# Changes to a minibinder against an opioid growth factor receptor-related protein

The starting design was a 93-residue minibinder against an opioid growth factor receptor-related protein from Cyanophyceae.

Target: MNHQKQLTAMLIPFYLGEQQDSEGRTIQEMWAWDFEELECVHNYIQWLFPLPEQSAFNHNAPIVNEEVIQAFQDNPHLRQNLLRSFTVMLKFYGLQRHESNDGKILVSQSEDYPNRKREWVHPSFYYFKTNK

Starting design: MKKIKEFRFEDGDIEIYLDVALNEDGKPTIVIDPNDLEDLLELAKIFTLIAEAKIRKYELEEEEEDKEELEELEELREKLLKYLDKLIGDPDE

Backbone model:
């Protein structure tokens, strides 16, 4: 209880870029990671895209509660930072986003999609094993 | 822009629902409402689950444990990637 509430309380300061996550990383560092880092760094995804359920894989994952949802609704800076995180992961998967005339986000293939799709079938796990 | 239909991914307790439309060139696009956090996070579930499956698979390989769980995690990752490709990949013709 107290540990999970502490993690969730860290979400908004983390997403504002004001504090680190539980492993000492900032959101700005995650936005700057290259594709090898996005592939191989452990347990960052639950901070970029927190969910309303406890992660079965990362016991230090924050959980979205009603306060977090309300903060994102009330604060455009939080929504812009979430969209920035989204853009980083879209690029990693060879996708891109556009805005429609009615304000929707449209996600489609980028020019890099064939290259990124090839990496999905044959993940680059090898790079980080050789660096360790 | 014409909304075509909702596409579902279902695997055990995992459910993902995304809307797809054709753009002016006739190519599929995923449509997301940026003012709805849950709608944004629906696509992000794919990214989260793929990343978690990879990390769990790596951990099991280091411990040399449960070959059946390793296969299940790889199947989940492949299903999620195929679902993504179905939504926005090349049409078959």
């Amino acid at each position: 209880m107290n540990h999970q509430k502490q993690l969730t309380a860290m979400l908004i300061p983390f997403y504002l870029g004001e504090q680190q996550d539980s492993e000492g990383r900032t959101i700005q560092e995650m936005w700057a990671w290259d594709f090898e880092e996005l592939e191989c760094v452990h347990n960052y995804i639950q901070w970029l895209f927190p969910l309303p359920e406890q992660s079965a894989f990362n016991h230090n994952a924050p959980i979205v509660n009603e306060e977090v949802i309300q903060a994102f609704q009330d604060n455009p800076h939080l929504r812009q930072n979430l969209l920035r995180s989204f853009t980083v992961m879209l690029k990693f998967y060879g996708l891109q986003r556009h805005e429609s005339n009615d304000g929707k986000i449209l996600v489609s293939q980028s020019e890099d999609y064939p290259n990124r799709k090839r990496e999905w079938v044959h993940p680059s796990f090898y790079y980080f094993k050789t660096n360790k | 822009m014409k909304k075509i239909k909702e596409f579902r991914f279902e695997d055990g307790d995992i459910e993902i629902y995304l809307d797809v439309a054709l753009n002016e060139d006739g190519k599929p696009t995923i449509v997301i409402d940026p003012n709805d956090l849950e709608d944004l996070l629906e696509l992000a579930k794919i990214f989260t689950l793929i990343a978690e499956a990879k990390i769990r698979k790596y951990e099991l390989e280091e411990e040399e444990e449960d070959k059946e769980e390793l296969e299940e995690l790889e199947e989940l990752r492949e299903k999620l990637l195929k679902y993504l490709d179905k939504l926005i990949g090349d049409p078959d013709e």

The binder's third strand paired with the target's strand at I105 and V107. Its first helix lay across target F49, F86 and Y93, and its second reached target Y113 and W120.

Nothing was tested at the bench; all structures and effects on binding came from a model. Each trial changed the template, the best design up to then. Residues below are the binder's unless labelled as the target's.

## Trial 1: I30->P, F47->L, I88->T

I30 paired with target V107, F47 lay against target F86, M89, L90 and Y93, and I88 touched target L95, Q109 and Y113. Predicted binding was weaker. L47 reached target F49 but lost M89 and L90, and T88 left target Y113. Reduced hydrophobic contact may have contributed, as may proline within a strand.

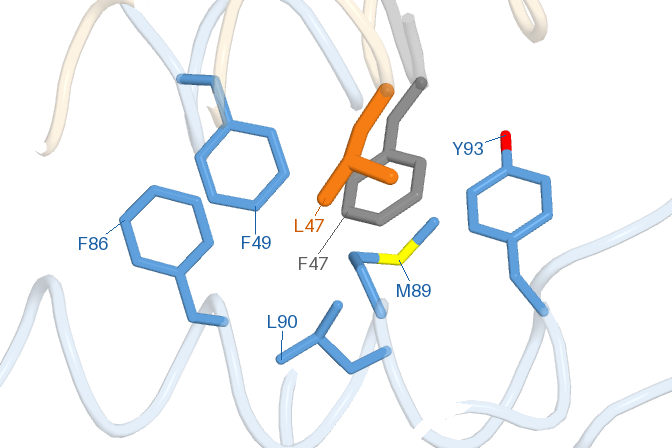
F47->L with target F49, F86, M89, L90 and Y93 (old side chain gray, new orange, target blue). In every panel, a dashed line is a polar contact in that particular model; the text counts only contacts that most of the models share.

## Trial 2: L37->Q

L37 rested on target I69 and F72. Predicted affinity hardly moved. Q37 kept only target F72, suggesting that the other contact was dispensable.

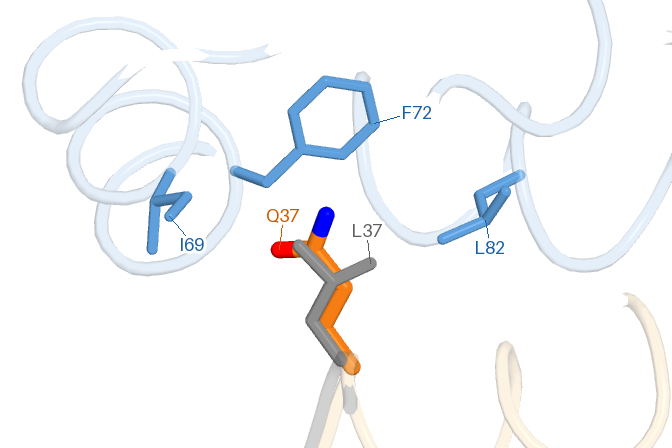
L37->Q with target I69, F72 and L82.

## Trial 3: I88->H

I88 sat against target L95 and Y113, its backbone bonded to target Q109. The variant was a comparable predicted binder. H88 gave up the packing, perhaps offset by new backbone hydrogen bonds from L84 and Q109's other neighbour, binder D85, to that target glutamine.

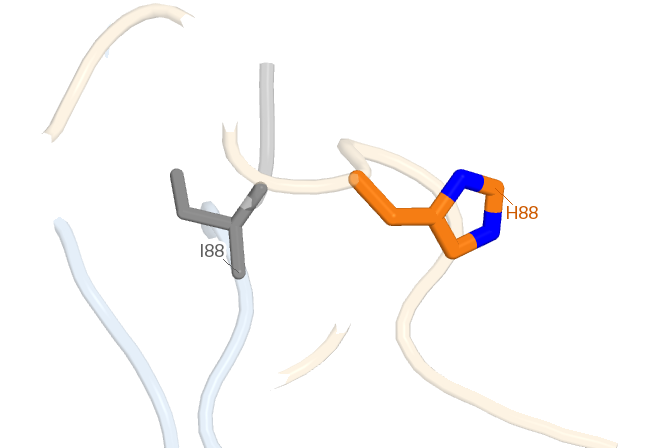
I88->H, with the old binder laid onto the new pose.

## Trial 4: P34->I, I50->W, D85->W

P34 touched target G103, K104 and I105, I50 met target Y93, and D85 bonded to target Y113 and K117. Predicted binding held steady. I34 shifted toward target L83, and W50 added target W120. D90 took over the salt bridge to target K117, possibly compensating for the lost aspartate.

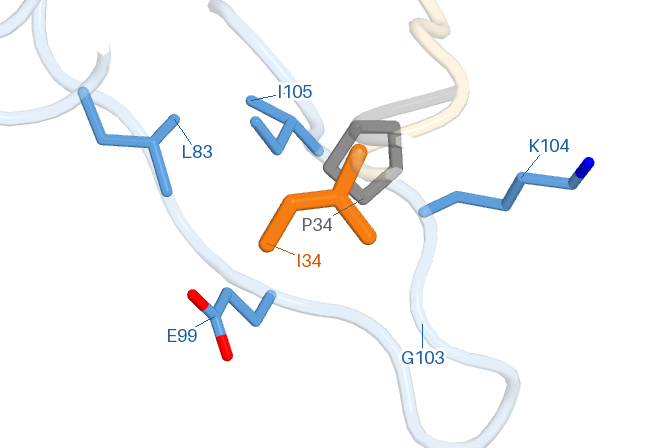
P34->I with target L83, G103, K104 and I105.

## Trial 5: V31->Y, D85->N, D90->M

V31 lay on target K104 and L106, D85 bonded to target Y113 and K117, and D90 grazed target Q109. Predicted affinity was similar. Y31 added a hydrogen bond to target D102. Neutral N85 kept both partners, so the charge appeared unnecessary.

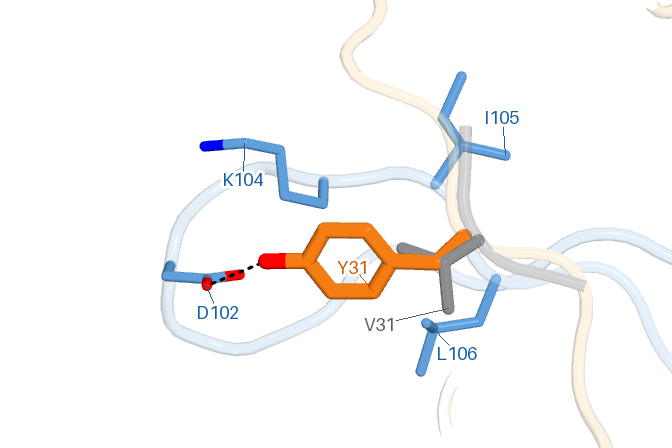
V31->Y with target D102, K104 and L106.

## Trial 6: L43->A, E61->Q, R77->Q

L43 touched target F86, E61 had no lasting contact, and R77 bonded to the backbone of target W120. The changes left predicted binding much as before. A43 still reached target F86 and Q77 lost the bond, so neither leucine's bulk nor that bond seemed essential.

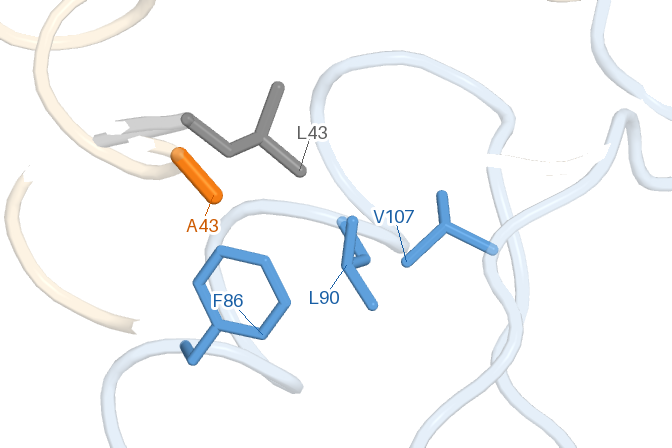
L43->A with target F86, L90 and V107.

## Trial 7: L43->M, A51->L, Y58->K

L43, A51 and Y58 met target F86, I45 and H42, respectively. The design was predicted to bind about as tightly. M43 added target V107, L51 stayed on target I45, and K58 lost contact. Both nonpolar replacements apparently fitted.

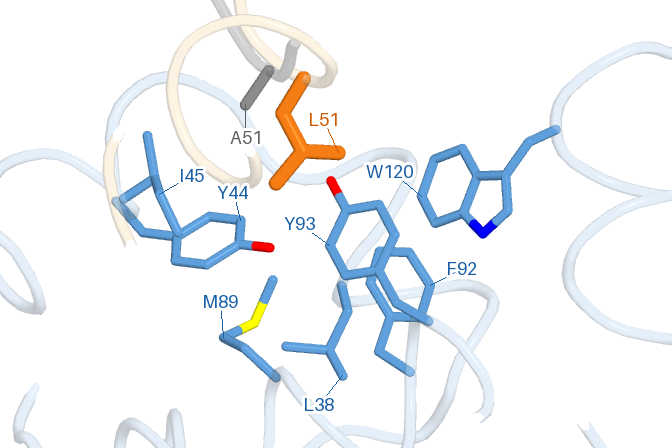
A51->L with target L38, Y44, I45 and Y93.

## Trial 8: L40->Y, L43->E, K54->H

L40 lay against target L83 and F86, L43 shared target F86, and K54 formed a salt bridge with target E39. Predicted affinity was far lower. Y40 shifted toward target L82, E43 lost steady contact, and H54 lost the bridge. An acid beside a hydrophobic surface was a plausible cause, though not isolated.

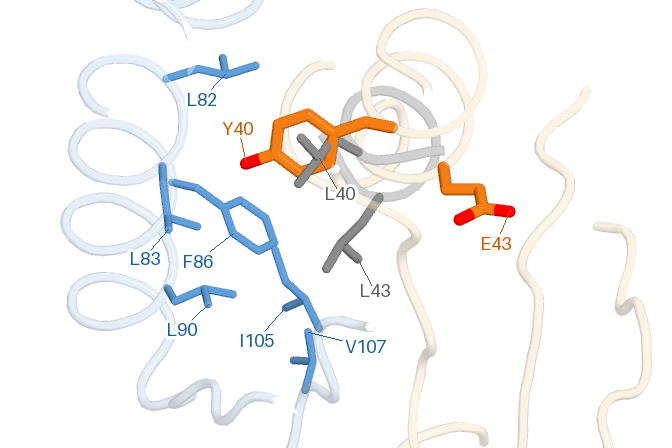
L40->Y and L43->E with target L82, L83, F86 and L90.

## Trial 9: L37->V

L37 contacted target I69 and F72. Predicted binding was essentially unchanged. V37 traded target I69 for Q73 and R79, suggesting an accommodating site.

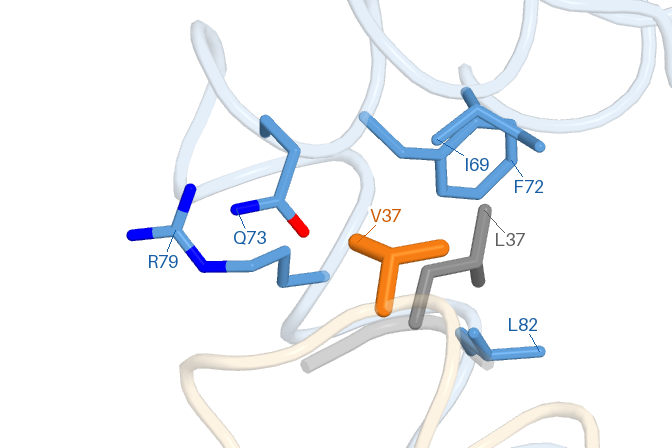
L37->V with target I69, F72, Q73 and R79.

## Trial 10: L40->Q, A44->G

L40 rested on target L83 and F86, and A44 on target F49. The pair was predicted to boost binding and entered the template. Q40 lay against target L82 and F86, while G44 only brushed target F49 and F86. E38 and L41 gained target I69 and V64, respectively. Removing a methyl group may have let the helix settle, but neither change was tested alone.

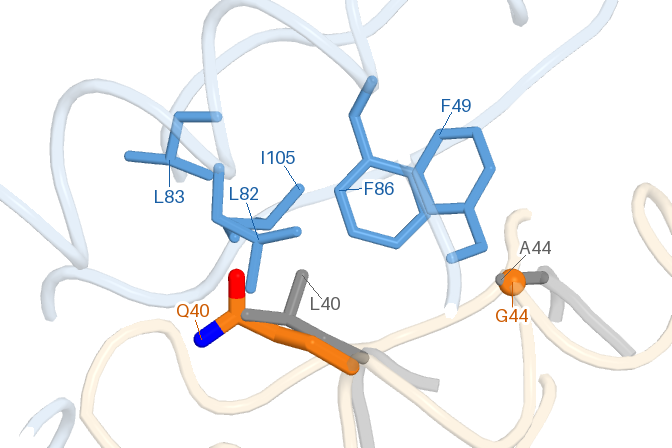
L40->Q and A44->G with target F49, L82, L83 and F86.

## Trial 11: P28->V, E52->I

P28 skimmed target V107 and S108, and E52 hydrogen-bonded to target Q46 and S55. The result was a much poorer predicted binder. V28 made no steady contact. I52 still packed against target Q46 and F57 but could not supply the hydrogen bonds, a likely cost.

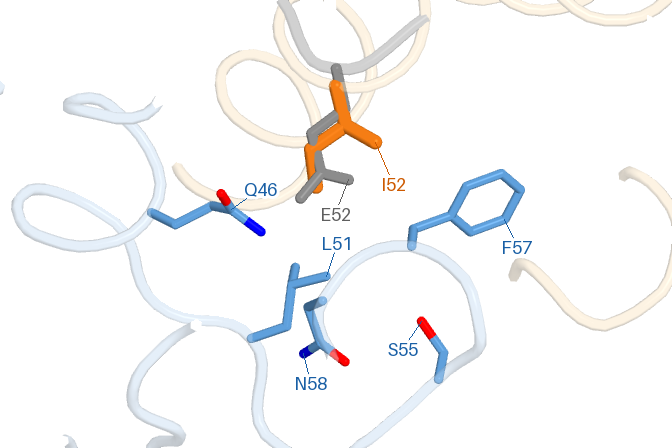
E52->I with target Q46, S55 and F57.

## Trial 12: L43->Q

L43 sat against target F86. This single change was predicted to diminish binding sharply. Q43 still touched target F86, but Q40 no longer did. With alanine and methionine tolerated earlier and glutamate part of a large loss, polarity seemed the problem.

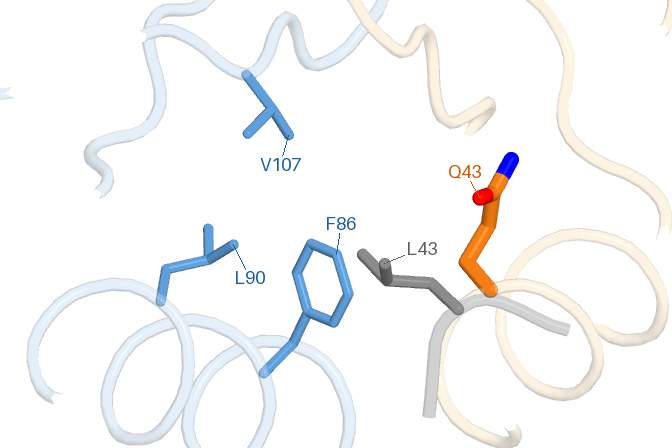
L43->Q with target F86, L90 and V107.

## Trial 13: L81->N, D90->L

L81 leaned on target W120, and D90 was marginally in touch with target Q109. The design was predicted to bind more weakly. Both positions kept those partners, while K54 lost some contact with target E39. Asparagine may have suited the indole ring less well than leucine.

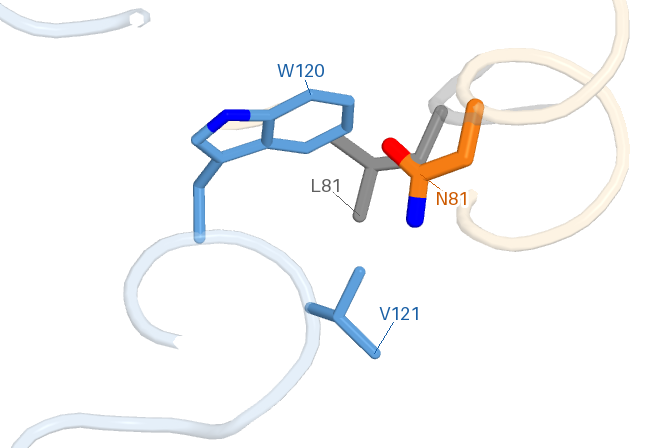
L81->N with target W120 and V121.

## Trial 14: D85->Q

D85 had a hydrogen bond to target Y113 and a salt bridge to target K117. Predicted affinity was higher, and the change joined the template. Q85 lay on target W120 instead, D90 engaged target Y113, and D33 bridged to target K104. The gain may have come from these neighbouring rearrangements.

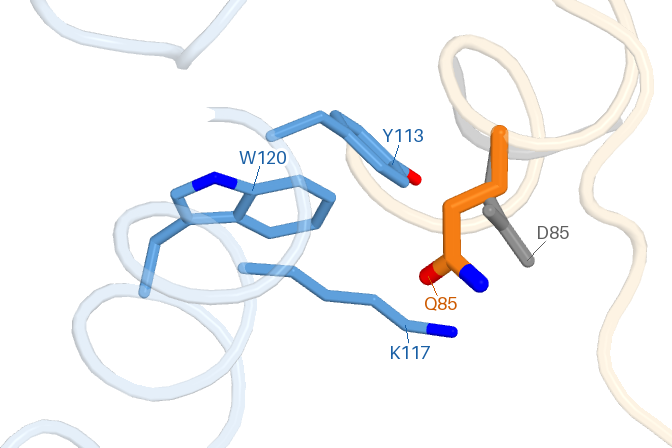
D85->Q with target Y113, K117 and W120.

## Trial 15: M1->L, P34->G, F47->M

M1 had no stable contact, P34 touched target G103, K104 and I105, and F47 met target F49, F86, M89, L90 and Y93. Predicted binding stayed level. L1 reached target L106, and G34 made a backbone bond to target G103. M47 lost only target L90, so a long, flexible nonpolar chain seemed an adequate substitute.

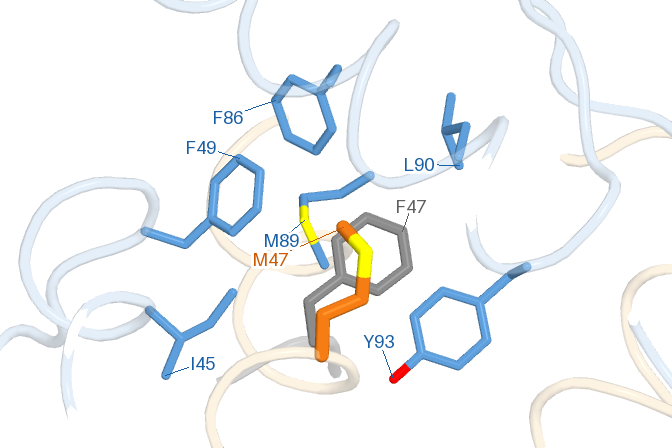
F47->M with target F49, F86, M89, L90 and Y93.

## Trial 16: Q85->A

Q85 rested on target W120. Predicted affinity barely differed. A85 merely grazed target Y113, so glutamine's packing was probably not behind the earlier gain. Removing aspartate may have mattered more, although tryptophan and asparagine had brought no gain alongside other changes.

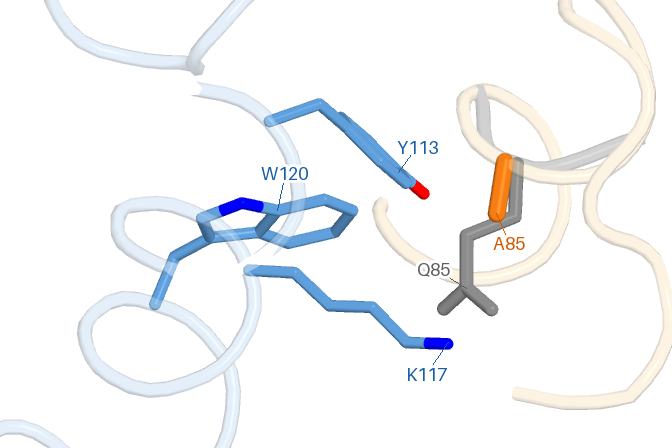
Q85->A with target Y113, K117 and W120.

## Trial 17: F47->D, E59->D

F47 occupied the hydrophobic patch around target F86, and E59 brushed target H42. Predicted binding was weaker. D59 lost contact. D47 hydrogen-bonded to target Y93 and Y126 but left target F49, F86 and L90. The new bonds probably did not repay placing a charge there.

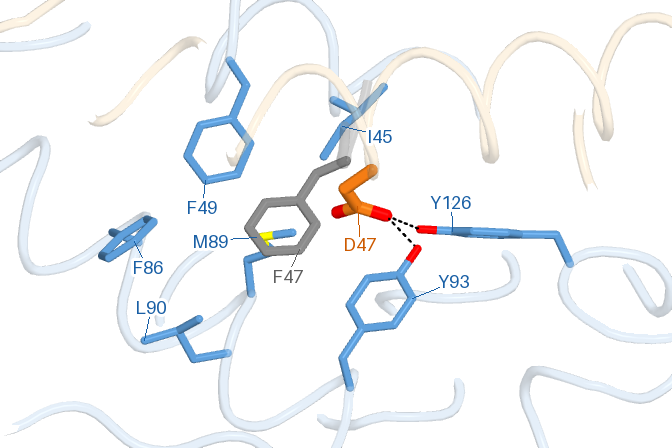
F47->D with target F86, L90, Y93 and Y126.

## Trial 18: T29->V, I32->L, A51->K

T29 touched target L106 and V107, I32 paired with target I105, and A51 met target I45. The design was predicted to bind more tightly and became the template. V29 moved to target S108, and L32 kept the pairing. K51 packed against target Y44 and I45 and hydrogen-bonded to the backbone of target L38, E39 and V41. Lysine's amine suits carbonyls at a helix end, though its share of the gain was not isolated.

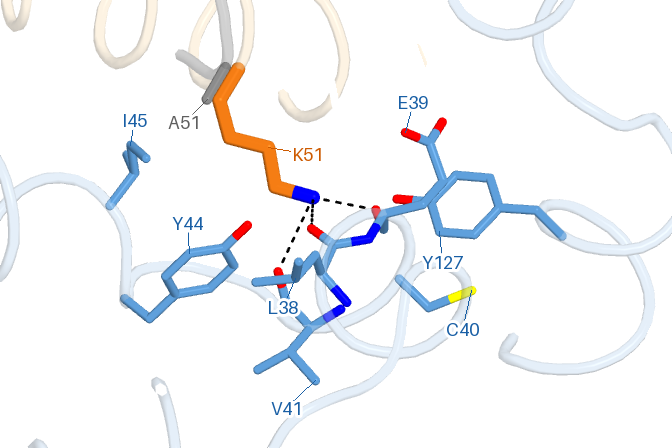
A51->K with target L38, E39, V41, Y44 and I45.

## The resulting design

The best design came from trial 18 and carried T29->V, I32->L, L40->Q, A44->G, A51->K and D85->Q. Its predicted binding was far stronger than the starting design's, with a confidently modelled interface.

Final design: MKKIKEFRFEDGDIEIYLDVALNEDGKPVIVLDPNDLEDQLELGKIFTLIKEAKIRKYELEEEEEDKEELEELEELREKLLKYLQKLIGDPDE

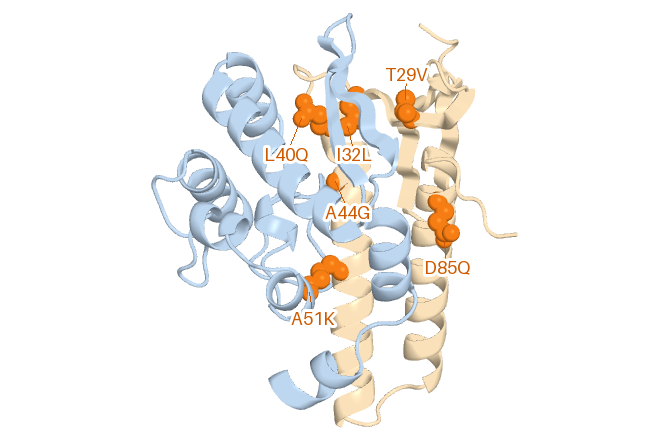
The final complex, with the target pale blue, the binder pale orange and changed side chains as orange spheres.

## What this target wants

The predictions favored a strand pairing with target I105 and V107 through binder positions 32 and 30, beside a helix covering the hydrophobic patch around target F86. Position 43 needed a nonpolar side chain, small or large, and 47 did best with phenylalanine or methionine.

Toward the polar rim, the favored design had E52 bonding to target Q46 and S55, and K51 reaching the backbone near target E39. Q40 with G44, L81 against target W120, and glutamine or alanine at 85 were also favored. Position 37 was permissive.

The predictions argued most directly against a polar residue at 43. Aspartate or leucine at 47, isoleucine at 52 and asparagine at 81 also looked worth avoiding, though each was tried only with other changes.